A phenylalanine in a loop, two residues beyond a strand proline, marked the site studied on a bacterial YCII-related domain-containing protein. A charged helix and the C-terminal tail completed the surface. All structures and binding effects were computed, and none was tested by experiment.

Target: MKKHLSIFALLMVLFSPVFGQEKFDEALAKKYEADDYGMRKYVMAFLKRGPKVEQYSDEERAKIQEGHMAHIGKMAEDKTLVLAGPFFGKGDLRGIFIFDLETIEEAEKLTAEDPAIKAGVLQMELLEWYGSAAVMAIPEIHEKIQKIDY

Starting 72-residue minibinder: MSKILSVAEMFATSSEGNDYFIYMQLKRLEKAGKAGDREEVDRVLDFLAKHNDISEETLARYREWADELLAA

Structure prediction before any mutation:
Amino acid sequence: MKKHLSIFALLMVLFSPVFGQEKFDEALAKKYEADDYGMRKYVMAFLKRGPKVEQYSDEERAKIQEGHMAHIGKMAEDKTLVLAGPFFGKGDLRGIFIFDLETIEEAEKLTAEDPAIKAGVLQMELLEWYGSAAVMAIPEIHEKIQKIDY
Amino acid sequence: MSKILSVAEMFATSSEGNDYFIYMQLKRLEKAGKAGDREEVDRVLDFLAKHNDISEETLARYREWADELLAA
Repeated sequence: MKKHLSIFALLMVLFSPVFGQEKFDEALAKKYEADDYGMRKYVMAFLKRGPKVEQYSDEERAKIQEGHMAHIGKMAEDKTLVLAGPFFGKGDLRGIFIFDLETIEEAEKLTAEDPAIKAGVLQMELLEWYGSAAVMAIPEIHEKIQKIDY
Repeated sequence: MSKILSVAEMFATSSEGNDYFIYMQLKRLEKAGKAGDREEVDRVLDFLAKHNDISEETLARYREWADELLAA
């Protein structure tokens, strides 16, 4: 019998005696405000091509885009925006947001301050969304895996 | 031009692609170029090349800009 392997294997077994029960983490479930099914309410935004996108010079469009990126950064900093990203192509659907907000009205008020929304370069469809509470872990994990800010 | 263009100025040279996506990739390209990171520059340009919404002309313009950044 290989004594050093047996000692290591025994320690691993002793630290994991109840495999099925270790899957549920009550502290994380409470932290992320999960219901009994691990789920939570969010507001999802679909970012769409806006009706006024063609009214701007290239320089104006660049300034609006800078403001849009800054507004995204502020919402993430304030912890109201938990997920954001663009689609690759130039289809009418441009990106998604997921908000930690209770109502569509709250999301409407927040996004109305976005320079891209104000300028009519983007428009948003806002929908209540029932999703995994694990989405609330994304901002914290993202900070740990992001070497460089945009 | 007497200076290397900013991200905003480079972004303004084309209206191709998803503005949100393109702006993010140009930020990556600028940071890689300023850091002298040729491998990352190539990776970003290759990533952009797979994007169906930008032309070969626009991609070539981004490549030239990245080369200017690397040389500075």

Each mutant carried swaps in the binder and was compared with its parent, the best design at that point.

## Mutant 1

All told, the F11Y/Y20W/Y23E/H51Y mutant was predicted to bind more weakly. In the parent's second helix, Tyr20 had lain against target Met69 and Pro86, and Tyr23 had hydrogen-bonded to target Glu66, which a glutamate might repel. The mutant could not be placed reliably, leaving the cause open.

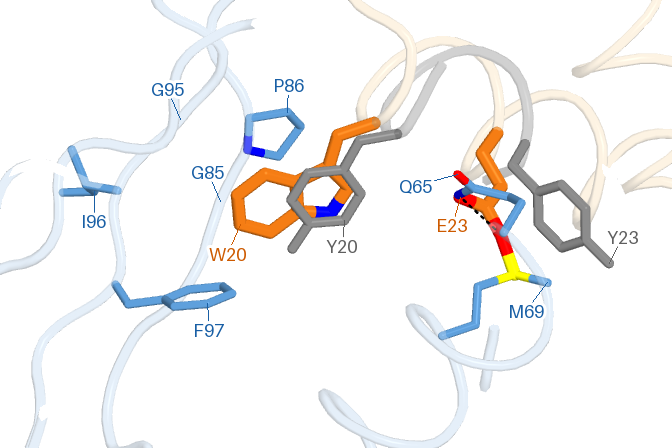
Y20W and Y23E (old side chains gray, new orange) with target Gln65, Met69 and Pro86 (blue). Only one of the repeated predictions is pictured each time, with dashes for its possible hydrogen bonds; the description keeps to bonds found in a majority of the models.

## Mutant 2

For A12L/S15N/K27Q/K31D, predicted affinity was far lower. Binder Ala12 had touched target Asp58, while the lysines had rested on target Tyr150 and Ile148. Crowding or lost tail contacts may have contributed, but no dependable complex emerged.

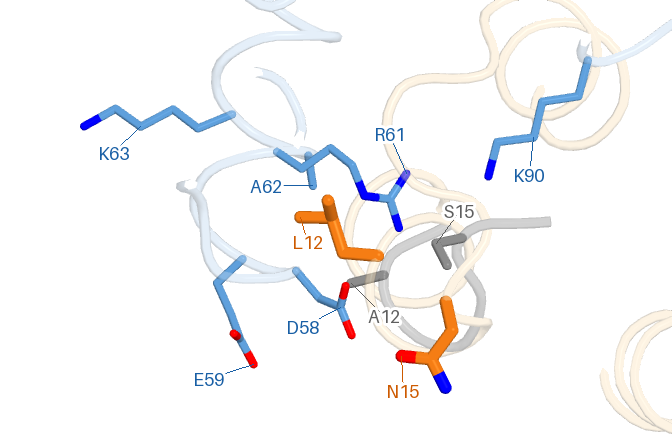
A12L and S15N, laid onto the parent's pose, with target Asp58, Arg61 and Lys90.

## Mutant 3

The modelled affinity of F11Y/N52G came out ahead, and it became the parent. In the first helix, binder Tyr11 kept target Gln65 but left Arg61 and Ala62, while binder Asp19 moved its salt bridge from target Arg61 to Arg94. Loop position 52 had no lasting contact before or after. These changes did not clearly explain the gain.

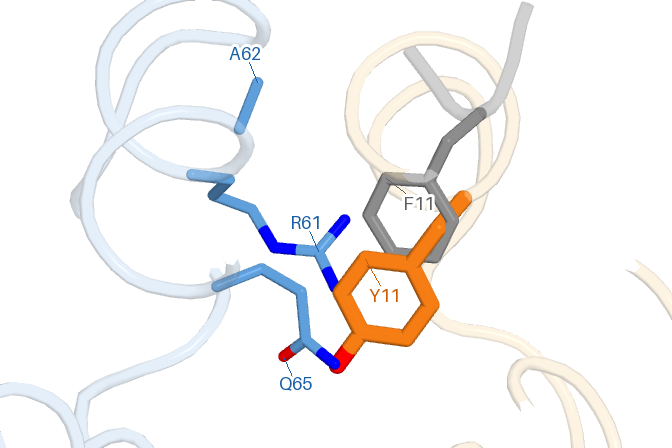
F11Y with target Arg61, Ala62 and Gln65.

## Mutant 4

The computed binding outcome for A8Y/N18Q/D19E/K27V was a loss. The binder's loop residue Asn18 had hydrogen-bonded to the target backbone at Phe87 and Arg94. Glutamine instead lay against target Val121 and Leu122, and binder Glu19 lacked the Arg94 salt bridge. The longer side chains may have overshot their partners.

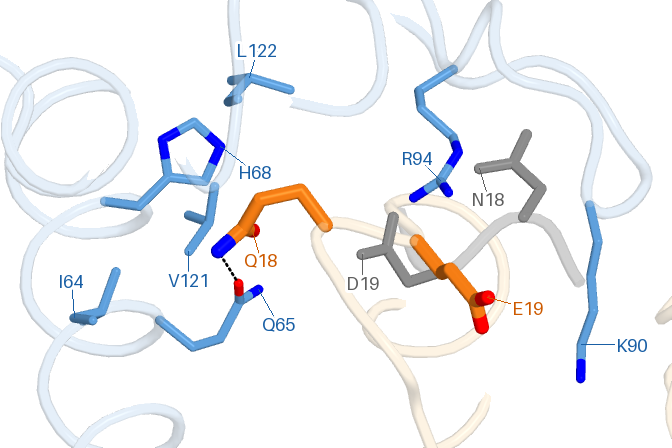
N18Q and D19E with target Arg94, Val121 and Leu122, the parent laid onto the new pose.

## Mutant 5

On the predictions, A12I/N18I was a large loss for binding. Binder Ala12 had sat against target Asp58, Arg61 and Ala62, perhaps too closely for a branched residue, and isoleucine could not reproduce the side-chain hydrogen bonds of binder Asn18. No trustworthy pose was available to check either idea.

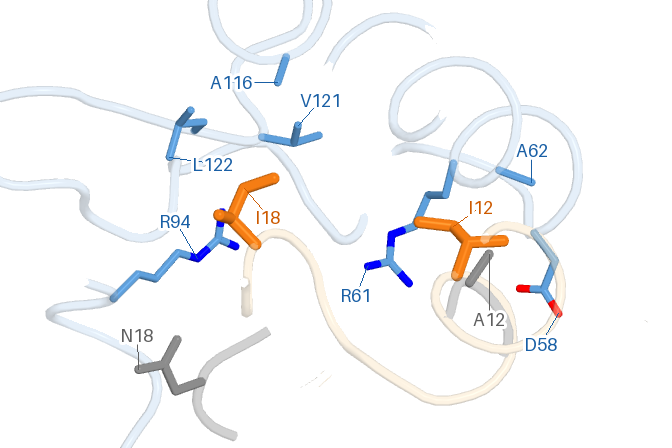
A12I and N18I, laid onto the parent's pose, with target Asp58, Arg61 and Arg94.

## Mutant 6

Overall, N18D was expected to bind more weakly. The binder shifted, and its aspartate formed a salt bridge with target Arg49 in place of the bonds to the target backbone. Aspartate resembles asparagine in size but lacks its side-chain hydrogen-bond donor, suggesting that the amide mattered.

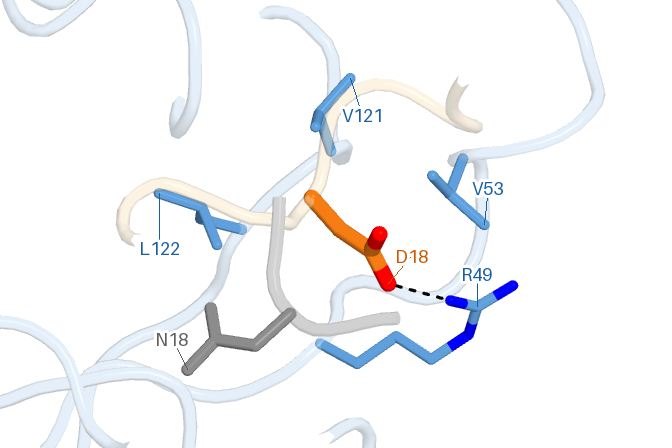
N18D with target Arg49 and Val53, the parent laid onto the new pose.

## Mutant 7

For Y23F, predicted affinity was similar, and the parent was retained. Either ring rested on target Gln65 and Met69, so the hydroxyl appeared dispensable.

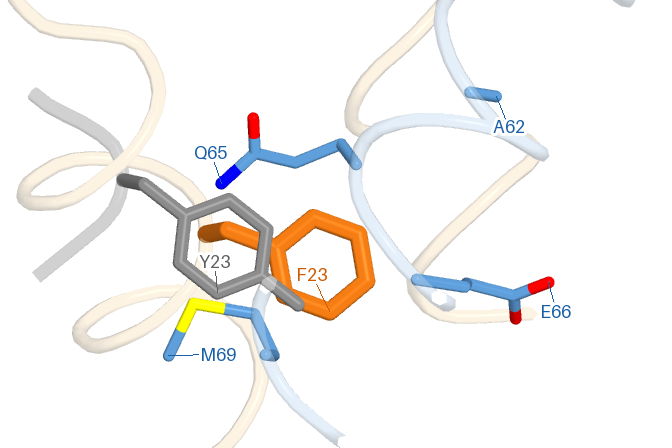
Y23F with target Gln65, Glu66 and Met69.

## Mutant 8

The modelled affinity of S6H/S15E/K27V/D53S came out far behind. The backbone of binder Ser15 had bonded to target Arg49, and binder Asp53 had leaned on target Lys90; the other positions had only grazed the target. With the mutant's placement uncertain, the loss went unexplained.

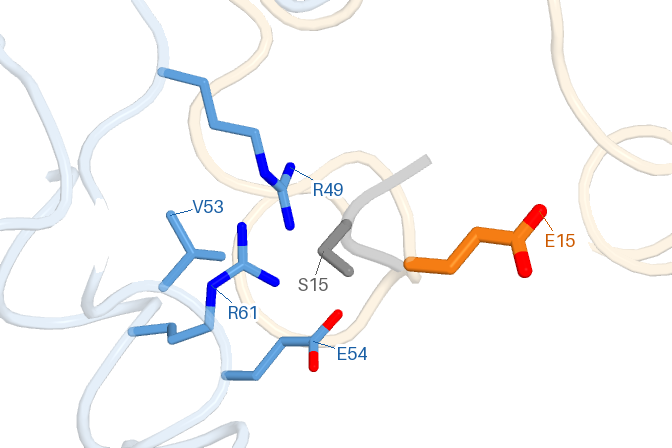
S15E, laid onto the parent's pose, with target Arg49, Glu54 and Arg61.

## Mutant 9

The computed binding outcome for Y20A was a gain, and the swap was carried forward. The tyrosine had contacted a broad target patch, including Leu47, Pro86 and Phe97, whereas alanine touched only Pro86. Binder Asn18 gained a hydrogen bond to the target's Gly89 backbone, and binder Ser15 and Asp19 engaged target Lys90. Removing the ring possibly let the neighbouring binder loop settle more favourably.

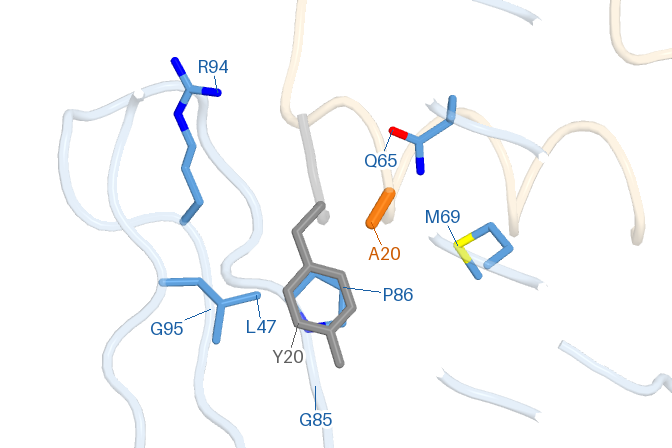
Y20A with target Leu47, Gly85, Pro86 and Arg94.

## Mutant 10

As modelled, M24W/K31W was a large loss for binding. Binder Met24 had bridged target Met69, Pro86 and Tyr150, but tryptophan missed Pro86. Although binder Trp31 still met target Ile148, binder Lys27 lost its hydrogen bonds to the tail backbone. The bulky rings may have unsettled the second helix's fit.

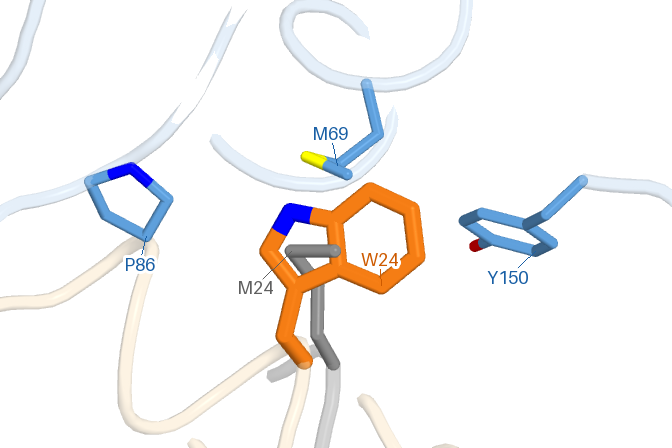
M24W with target Met69, Pro86 and Tyr150.

## Mutant 11

All told, E16Q was predicted to bind more weakly. The binder's loop glutamate had only brushed target Lys90; glutamine had no persistent partner, and binder Asn18 lost its bond to target Gly89. Weaker attraction to the lysine was plausible, though so faint a contact explained little.

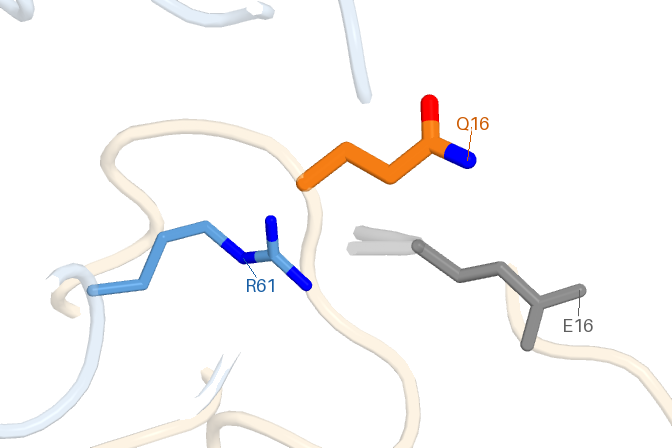
E16Q with target Arg61, the parent laid onto the new pose.

## Mutant 12

For A8R/Y11L/F21I/H51Y, predicted affinity was higher, and all four swaps passed to the new parent. Where alanine had scarcely reached the target helix, binder Arg8 ran along Ala62 and Lys63 and formed a salt bridge with Glu66. Binder Leu11 met target Ala62 and Gln65, while binder Ile21 and Tyr51 preserved contact with target Phe88. The charge pair may have helped, but it was not tested alone.

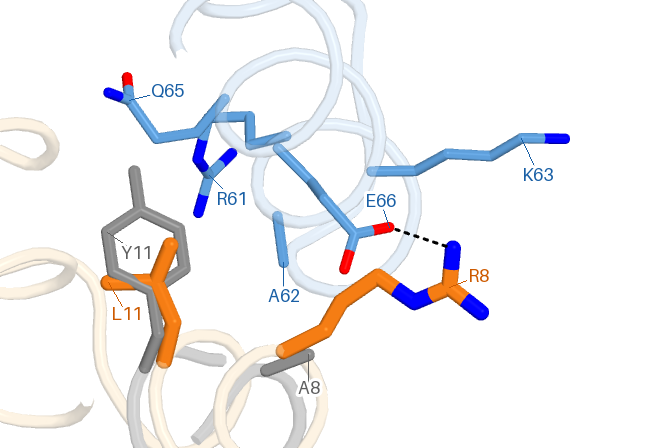
A8R and Y11L with target Ala62, Lys63, Gln65 and Glu66.

## Mutant 13

The modelled affinity of R8Y/N18Y came out far behind. Binder Tyr8 exchanged the salt bridge for hydrogen bonds to target Glu59, and binder Tyr18 left the target backbone for Arg61 and Val121. The new contacts apparently could not replace the old polar anchors.

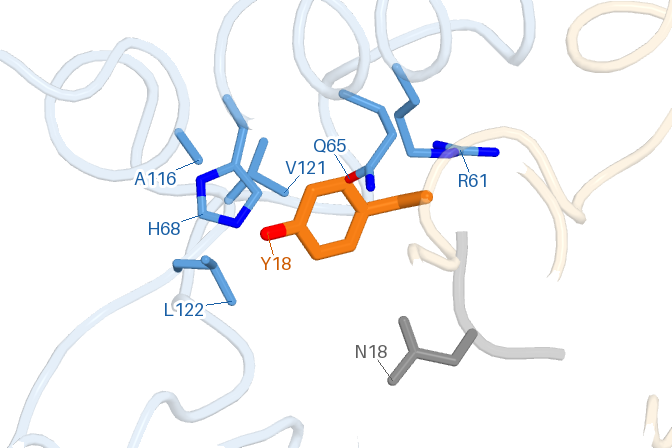
N18Y with target Arg61 and Val121, the parent laid onto the new pose.

## Mutant 14

The computed binding outcome for Y51H was neutral, so tyrosine stayed. Both rings met target Phe88 from the binder's third helix, suggesting that H51Y had contributed little to mutant 12.

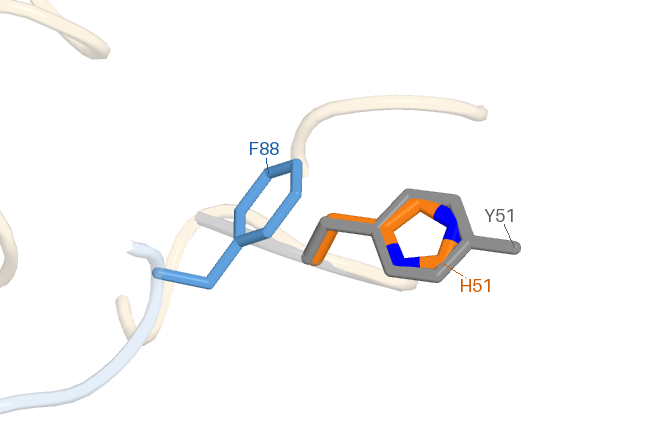
Y51H with target Phe88.

## Mutant 15

Judged by prediction, S15D/I21F/Y23E/R28N was a large loss for binding. Binder Glu23 hydrogen-bonded to target Gln65 but gave up Glu66 and Met69, and binder Asn28 hardly reached target Ile148. Contacts at positions 15 and 21 changed little. Trading a ring for an acid beside target Glu66 was a plausible cause, as in mutant 1, though never isolated.

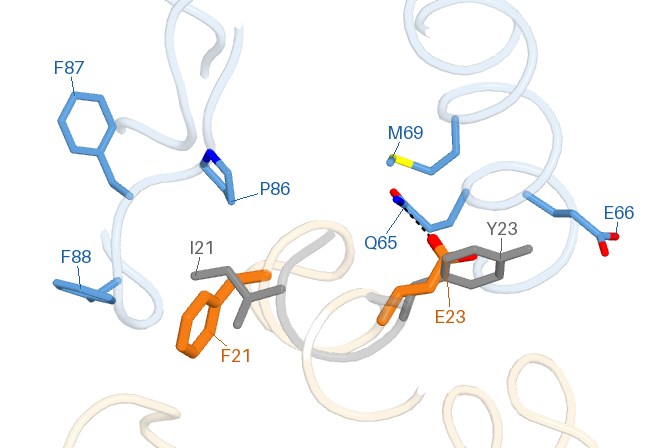
I21F and Y23E with target Gln65, Glu66, Met69 and Phe88.

## Mutant 16

Overall, L11A/A20L/Y51M/D53M was expected to bind far more weakly. Binder Ala11 lost target Gln65, binder Leu20 spread onto target Gln65 and Met69, and both methionines touched target Phe88. Hydrogen bonds from binder positions 18 and 53 to the target backbone disappeared, and the added nonpolar contact seemingly did not compensate.

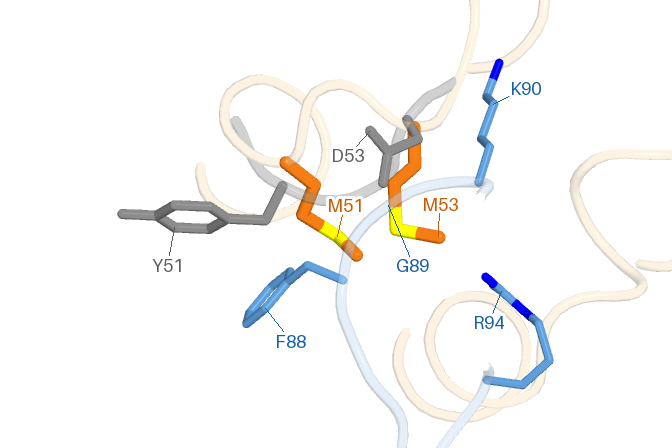
Y51M and D53M with target Phe88, Gly89 and Lys90.

## Mutant 17

For D19T/I21W, predicted affinity was far lower. Binder Thr19 still touched target Gln65, and binder Trp21 still met target Pro86 and Phe88. However, binder Ala20 and Arg28 parted from target Pro86 and Ile148, respectively, hinting that the large indole displaced its neighbours.

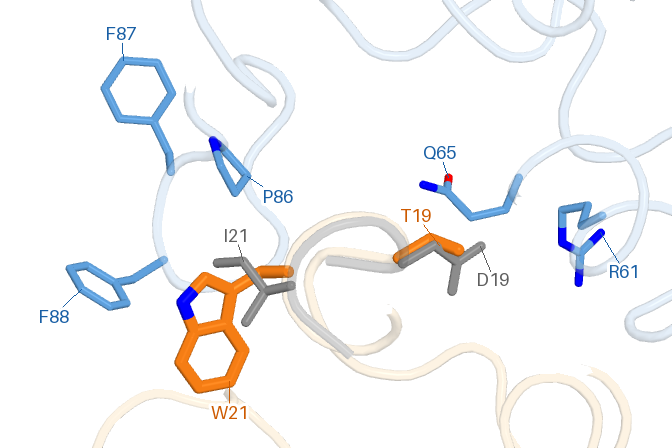
D19T and I21W with target Gln65, Pro86 and Phe88.

## The preferred interface

Mutant 12 was the best design, with predicted binding far better than that of the start, from which it differed by A8R, F11L, Y20A, F21I, H51Y and N52G.

Final binder: MSKILSVREMLATSSEGNDAIIYMQLKRLEKAGKAGDREEVDRVLDFLAKYGDISEETLARYREWADELLAA

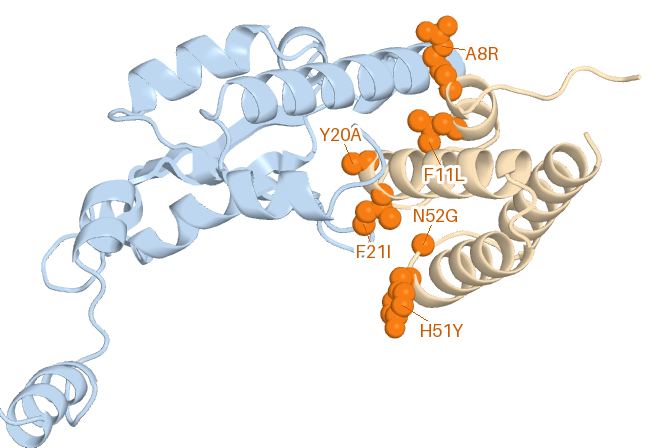
The final complex, with the target pale blue, the binder pale orange and side chains changed from the start as orange spheres.

The single swaps gave the clearest guidance. Predictions favoured asparagine at binder position 18, bonding to the target backbone at Phe87 and Arg94; a small alanine at 20, against target Pro86; and glutamate over glutamine at 16. Tyrosine or phenylalanine served at 23, over target Gln65 and Met69, as did tyrosine or histidine at 51, beside target Phe88.

Combined swaps gave weaker support for binder Arg8 opposite target Glu66, Leu11 and a small Ala12 along the target helix, and medium-sized nonpolar residues at 21 and 24. The preferred model also used binder Lys27, Arg28 and Lys31 to hold the target's tail, and binder Asp53 to bond to its Gly89 backbone. The predictions disfavoured every mutant that replaced binder Asn18, enlarged Ala12, put an acid at 23 or introduced tryptophan into the second helix.